Designing a minibinder against a Flavobacterium Pab87-related domain

The starting design is a 94-residue minibinder that rests four strands, a loop and part of a helix against its target, the peptidase S12 Pab87-related C-terminal domain-containing protein from Flavobacterium sp. All structures and binding outcomes here are computer predictions, not measurements.

The target sequence, which may be one domain of the full protein: MLRNYTGKYKDNWFGNVNITLENGELRFSSEMSPLLKGVLCYYIDNTFVVKWDERSFDADAFIKFSKDFDGNPDGFVMKAISPETDFSYDFQDLDFKKVK

The starting design: SFVDVVKEAAERIVEKYSDVLSDFSIEEIGDGVIRVILYDENGRALFLVKIRDLSSDKRKRGVDVEVMPLNPEYRKLEREIKETLKEILEELLR

Computed backbone of the complex, before any changes:
């Protein structure tokens, strides 16, 4: 169920991200960077693609959720999709954990 | 201290790019990693910076600098900021 992915997730460097369910779609919203917001499009298994509302970022990314022992999402990691994405826009080091 | 070195480098970057940048914040976030946020004159965060002193890691030397643009208008400046920060940090650590 998509609702299980919703919540606040934190990376120590990037800060808080809110995953919300709006009109049947999961959305990504960065608290530190309000322009980094977008929709999560289902890809495969626990992996989605975030498509930023601001297309000039040109930095769409995979979001792969992890799950705890009970099958509940408890974090996610990210990876850039396009080889033409600015390499300094490297999401690989981000490691988000779900916050209570 | 490494934090003082990073603070000096951030001050120099803000000065060098003062047509875009006006201020910064700095925070130690653990594991030898320092977070720097670079702001414009309206207080908007334009760049998120991660700086790590590699000299404490047996397998690496120097500093590691990562820069993420938080505003697409200034995305192309990110590489220049990264390279300049790395040069300044390496100079200050000699």

The binder's I29, R35, L48, K50 and M68 gather around the target's W13, and L48 and M68 also reach the neighbouring F14. The binder's loop from L70 to P72 lies along the target's M32, S33, L35, E54, S56 and F57. Its second helix then passes the target's D86 and S88. This design is the first running best.

1. What happens with L to D at position 48 together with R to E at position 75? L48, on the binder's third strand, lies against the target's W13, F14 and M32, while R75, on the second helix, hydrogen bonds to the backbone of the target's F57. The pair is predicted to be strongly deleterious, and the starting design stays. No reliable pose emerges. A carboxylate probably suits neither a nonpolar patch nor a site facing backbone oxygens, but this trial cannot divide the blame.

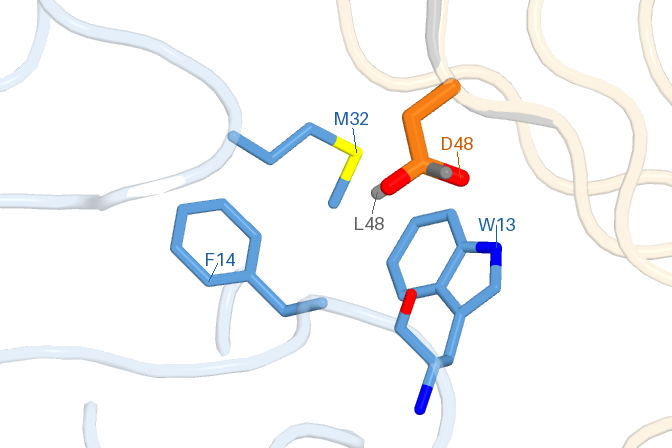
L to D at position 48, overlaid on the earlier pose, with the old side chain in gray, the new one in orange and the target's W13, F14 and M32 in blue. The close-ups each come from a single predicted structure, whose polar contacts are dashed; the description keeps to bonds found in a majority of the models.

2. How does E to A at position 78 fare? This glutamate on the second helix touches and hydrogen bonds to the target's S88, and it sits near the target's acidic D86. The change is predicted to be beneficial and gives a new running best. A78 makes no lasting contact, but the binder's R79 gains a salt bridge with D86. Relieving the repulsion between two acids seems to be worth more than the lost hydrogen bond.

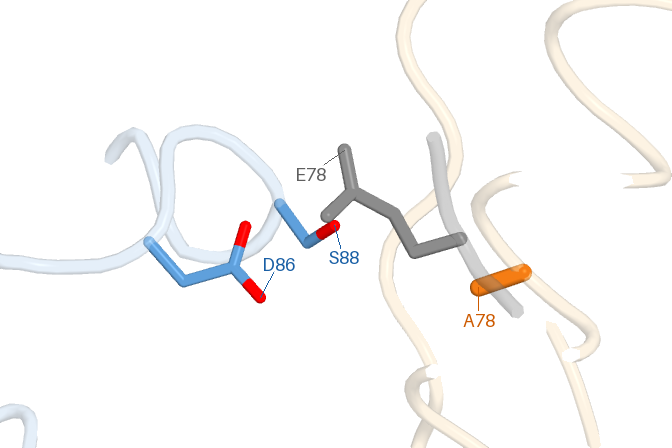
E to A at position 78, with the target's D86 and S88.

3. What does L to A at position 48 do, where the leucine meets the target's W13, F14 and M32? It is predicted to be deleterious, so the leucine stays. Alanine still touches W13 and M32 but no longer reaches F14. The binder also loses the contact of I37 with M32, and the salt bridges that K50 and R75 make in the running best with the target's D93 and D86. Its E66 now lies near the like charge of D93. A small side chain probably underfills the patch and lets the surrounding interface shift.

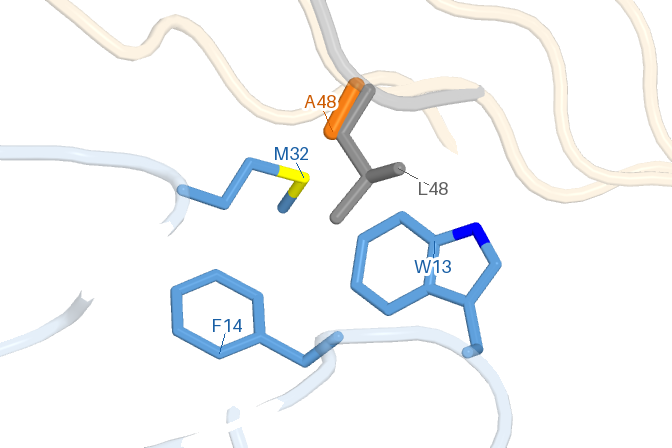
L to A at position 48, beside the target's W13, F14 and M32.

4. What follows from R to L at position 35, a second-strand site where the arginine lies against the target's W13? The predicted effect is strongly deleterious, and the change is dropped. The variant cannot be placed on the target with any certainty. Although leucine is more hydrophobic, it may be a poor substitute for arginine's long chain and flat, charged tip, which are well suited to an aromatic ring.

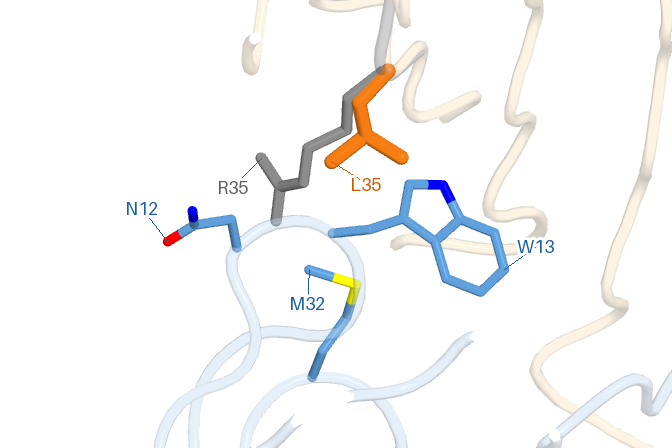
R to L at position 35, overlaid on the earlier pose, with the target's N12, W13 and M32.

5. And what of R to A at position 35, which replaces that same neighbour of the target's W13 with a much smaller residue? This is predicted to be deleterious, and the arginine is kept. The binder adopts a different pose, in which A35 only grazes the target's Y43 and I44. Both replacements suggest that arginine helps set the binder's position at W13, though the contacts do not explain why alanine costs less than leucine.

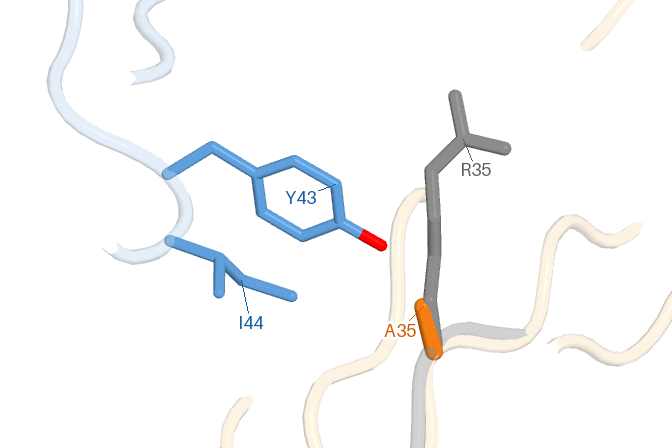
R to A at position 35, with the old binder overlaid on the new pose and the target's Y43 and I44 shown.

6. How does the binder respond to L to I at position 70? This loop leucine touches the target's M32 and S33 and makes a backbone hydrogen bond to S33. The swap is predicted to be deleterious and is not carried forward. Isoleucine keeps both interactions with S33 but loses M32. Around the target's S88, the binder's V67 gains a backbone hydrogen bond while its P69 loses contact. The two isomers branch at different carbons, and leucine's shape appears to reach M32 better.

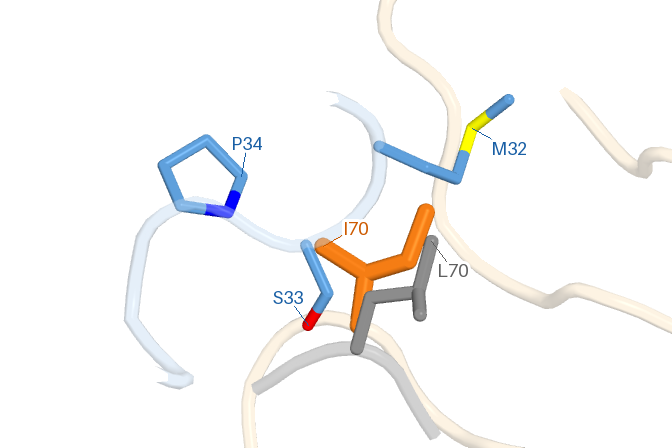
L to I at position 70, near the target's M32, S33 and P34.

7. What comes of P to I at position 69? At the end of the fourth strand, the proline rests on the target's S88 and Y89, and its backbone hydrogen bonds to Y89. The prediction is a deleterious effect, leaving the running best as it is. Isoleucine touches both residues and adds the target's F57, but the hydrogen bond to Y89 disappears, as does the one between the binder's L70 and the target's S33. Proline's ring likely holds the backbone in a shape that supports both bonds.

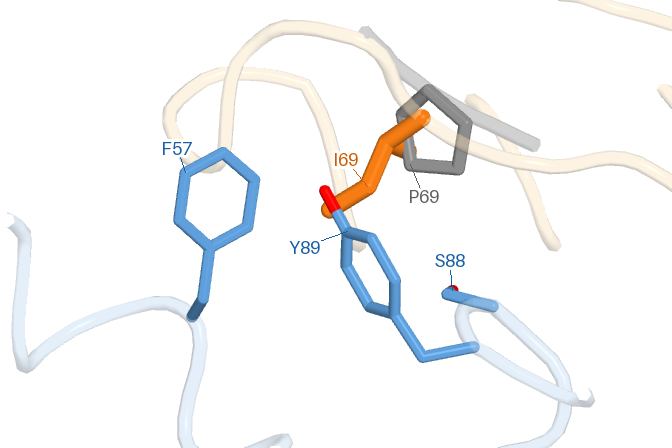
P to I at position 69, with the target's F57, S88 and Y89.

8. What if M to L at position 68 comes with R to H at position 75? M68, on the fourth strand, touches the target's W13, F14, Y89 and F91. R75 hydrogen bonds to the target's backbone at S56 and F57 and forms a salt bridge with its D86. Together the changes are predicted to be deleterious, and neither is kept. L68 misses F91, and H75 merely brushes the target's D86 and S88. The binder also loses the I37 contact with the target's M32 and the P69 hydrogen bond to Y89, while its acidic D64 and E66 end up near the target's D93. Both new side chains may be too short, but their effects cannot be separated.

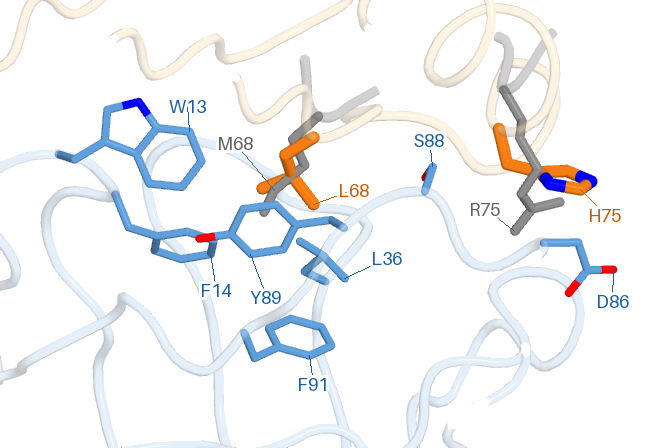
M to L at position 68 and R to H at position 75, with target residues including W13, F14, D86, S88, Y89 and F91.

9. Where does L to Y at position 48, paired with V to T at position 67, lead? L48 sits against the target's W13, F14 and M32, whereas V67, on the fourth strand, hardly reaches the target's S88. This combination is predicted to be strongly deleterious and is set aside. It yields no dependable pose. Tyrosine may be too bulky or polar for the leucine's place, although the threonine could also contribute.

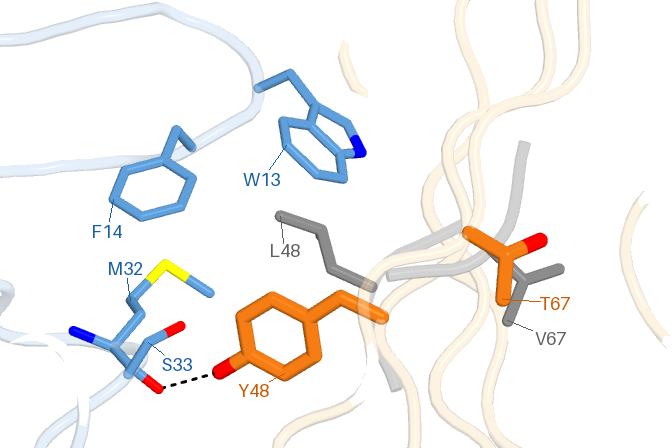
L to Y at position 48 and V to T at position 67, with the target's W13, F14, M32 and S33.

10. What is the effect of I to H at position 29, where the first-strand isoleucine meets the target's N12 and W13? It is predicted to be strongly deleterious, so the isoleucine remains. With the binder's placement uncertain, there are no new contacts to read. One plausible reason is that a flat, polar ring covers this side of W13 less well than a branched hydrocarbon does.

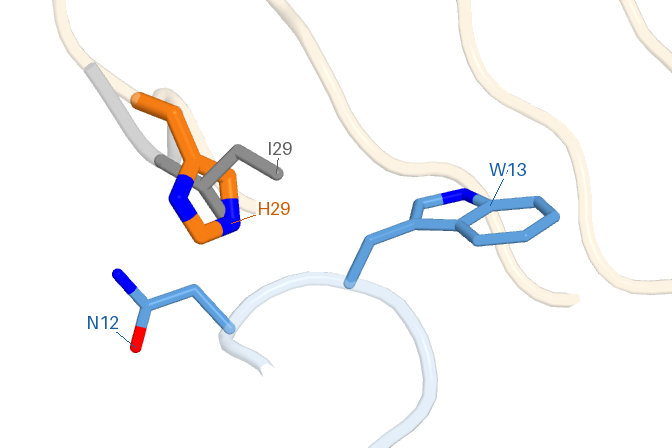
I to H at position 29, overlaid on the earlier pose, beside the target's N12 and W13.

11. How does K to V at position 50 turn out? This third-strand lysine lies along the target's W13 and makes a salt bridge with the target's D93. A strongly deleterious effect is predicted, and the running best holds. No convincing arrangement of the complex is found. Valine generally suits a strand, but it offers neither lysine's reach nor its charge, and either could matter here.

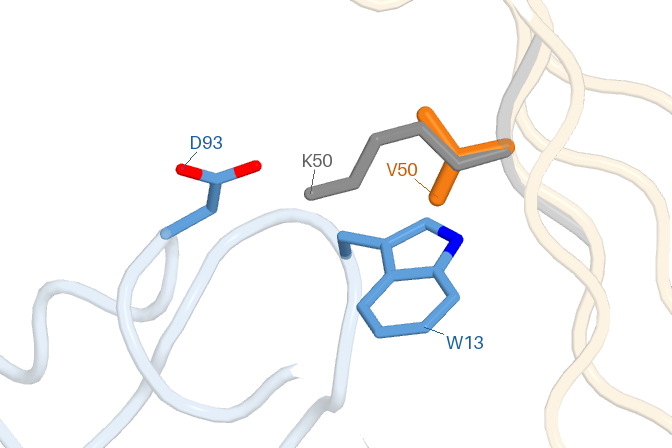
K to V at position 50, overlaid on the earlier pose, with the target's W13 and D93.

12. What does R to E at position 75 do alone? The arginine hydrogen bonds to the backbone of the target's S56 and F57 and pairs with the target's D86. The reversal of charge is predicted to be strongly deleterious and is discarded. The variant has no trustworthy pose. Glutamate cannot donate hydrogen bonds to backbone oxygens, and D86 probably repels it. This change might therefore account for the first trial by itself, which leaves the cost of aspartate at position 48 unknown.

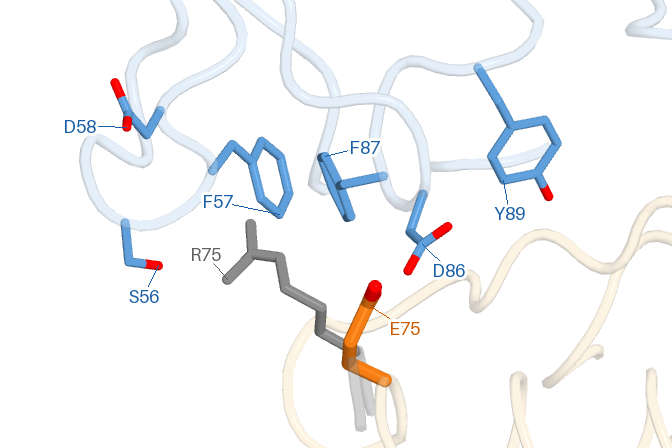
R to E at position 75, with the target's S56, F57, D58, D86, F87 and Y89.

13. What about R to K at position 75, replacing the same arginine between the target's S56, F57 and D86? The change is predicted to be beneficial and joins A78 in the running best. Lysine keeps the backbone hydrogen bonds to S56 and F57, gives up the salt bridge with D86, and settles against the target's F57 and Y89. That bridge thus seems dispensable. The site appears to favor a long, positive hydrogen bond donor, with the slimmer lysine fitting better beside the aromatic residues.

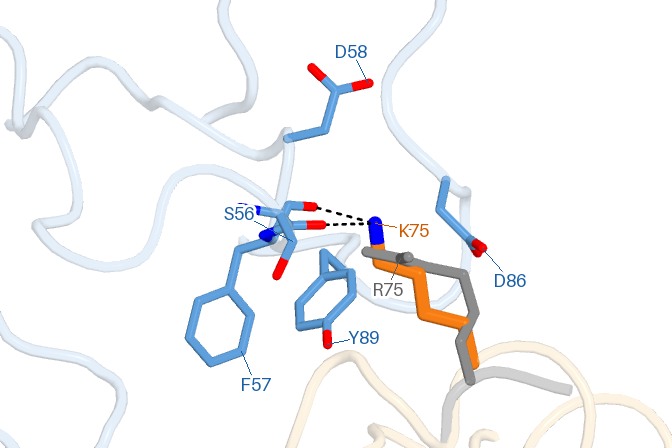
R to K at position 75, with the target's S56, F57, D58, D86 and Y89.

14. What results from I to V at position 37 along with E to K at position 66? I37, on the second strand, touches the target's M32, and E66, on the fourth, has no stable partner in the running best. The pair is predicted to be beneficial, and both changes are carried forward. V37 still meets M32, K66 forms salt bridges with the target's D90 and D93, and the binder's I29 picks up contact with the target's N12. Offering a positive charge to these acids is the likelier source of the gain, but neither change is tested alone.

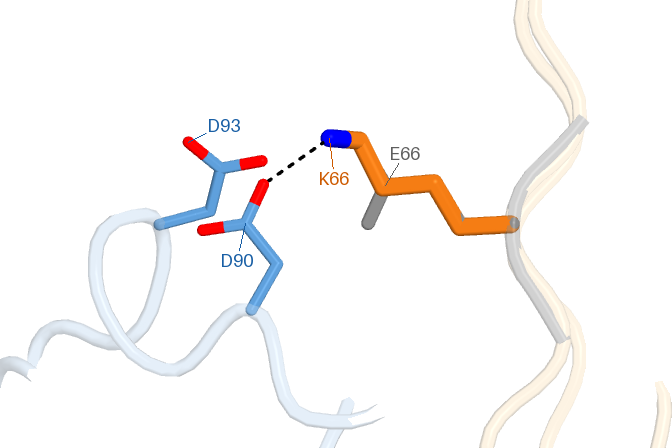
E to K at position 66, facing the target's D90 and D93.

15. How does A to P at position 45 play out, in a loop where the alanine only skims the target's M32? It is predicted to be neutral, and the running best keeps its alanine. Proline makes fuller contact with M32, but this extra touch apparently adds little at a residue already covered by the binder's V37, L48 and L70.

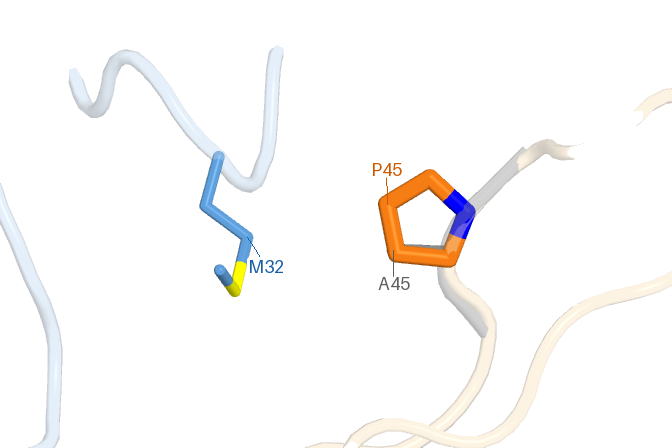
A to P at position 45, next to the target's M32.

16. What happens with P to E at position 72, where the loop proline nestles against the target's E54, S56 and F57? The change is predicted to be strongly deleterious, and the proline stays. Glutamate makes only glancing contact with the target's L35, S56, F57 and Y89. The binder's K75 now touches the target's D86, but V37 leaves the target's M32, and M68 leaves the target's Y89 and F91. A more flexible loop and an acid near E54 may together unsettle much of the interface.

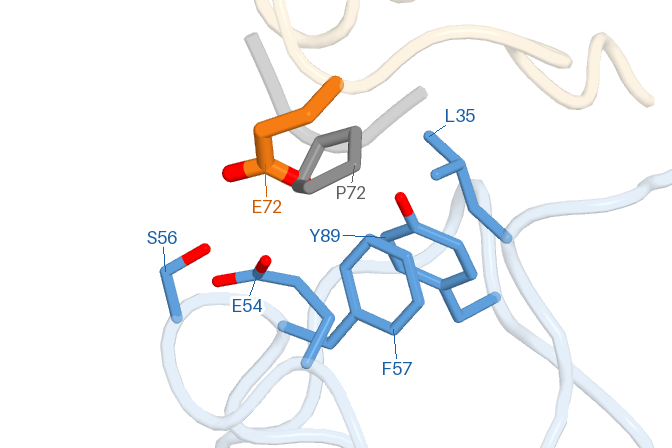
P to E at position 72, with the target's L35, E54, S56, F57 and Y89.

The best design overall comes from trial 14 and is predicted to bind far better than the starting design, with a confidently modelled interface. It carries I to V at position 37, E to K at position 66, R to K at position 75 and E to A at position 78.

Its sequence: SFVDVVKEAAERIVEKYSDVLSDFSIEEIGDGVIRVVLYDENGRALFLVKIRDLSSDKRKRGVDVKVMPLNPEYKKLAREIKETLKEILEELLR

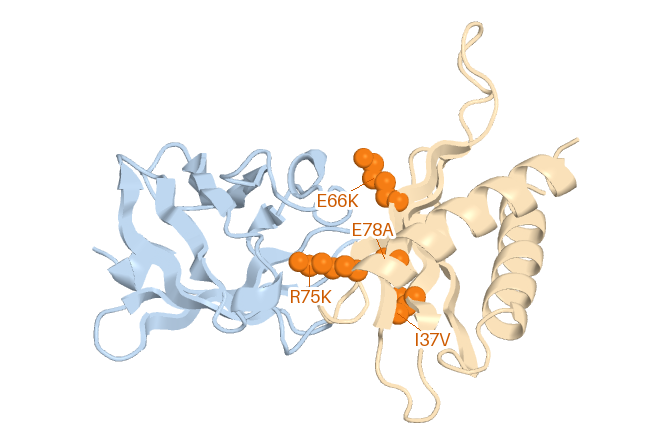
The whole final complex, with the target in pale blue, the binder in pale orange and the side chains that differ from the start as orange spheres.

The predictions favor a binder that closely surrounds the target's W13 and the nonpolar surface of F14, M32, Y89 and F91. On the binder, that means hydrophobic side chains of fitting size and shape at I29, L48 and L70, and the long, positive R35 and K50 alongside the tryptophan. The binder's M68 spans the aromatic residues, though it is never changed alone. Prolines are favored at binder positions 69 and 72, probably because they shape the backbone as well as touch the target.

Around that core, the predictions favor positive charge. The binder's K50 pairs with the target's D93, K66 with the target's D90 and D93, and R79 with the target's D86, while K75 donates hydrogen bonds to the target's backbone at S56 and F57. They disfavor acids at binder positions 72, 75 and 78, and probably 66, as well as shortening the side chains around W13 or giving up backbone hydrogen bonds for extra side-chain contact.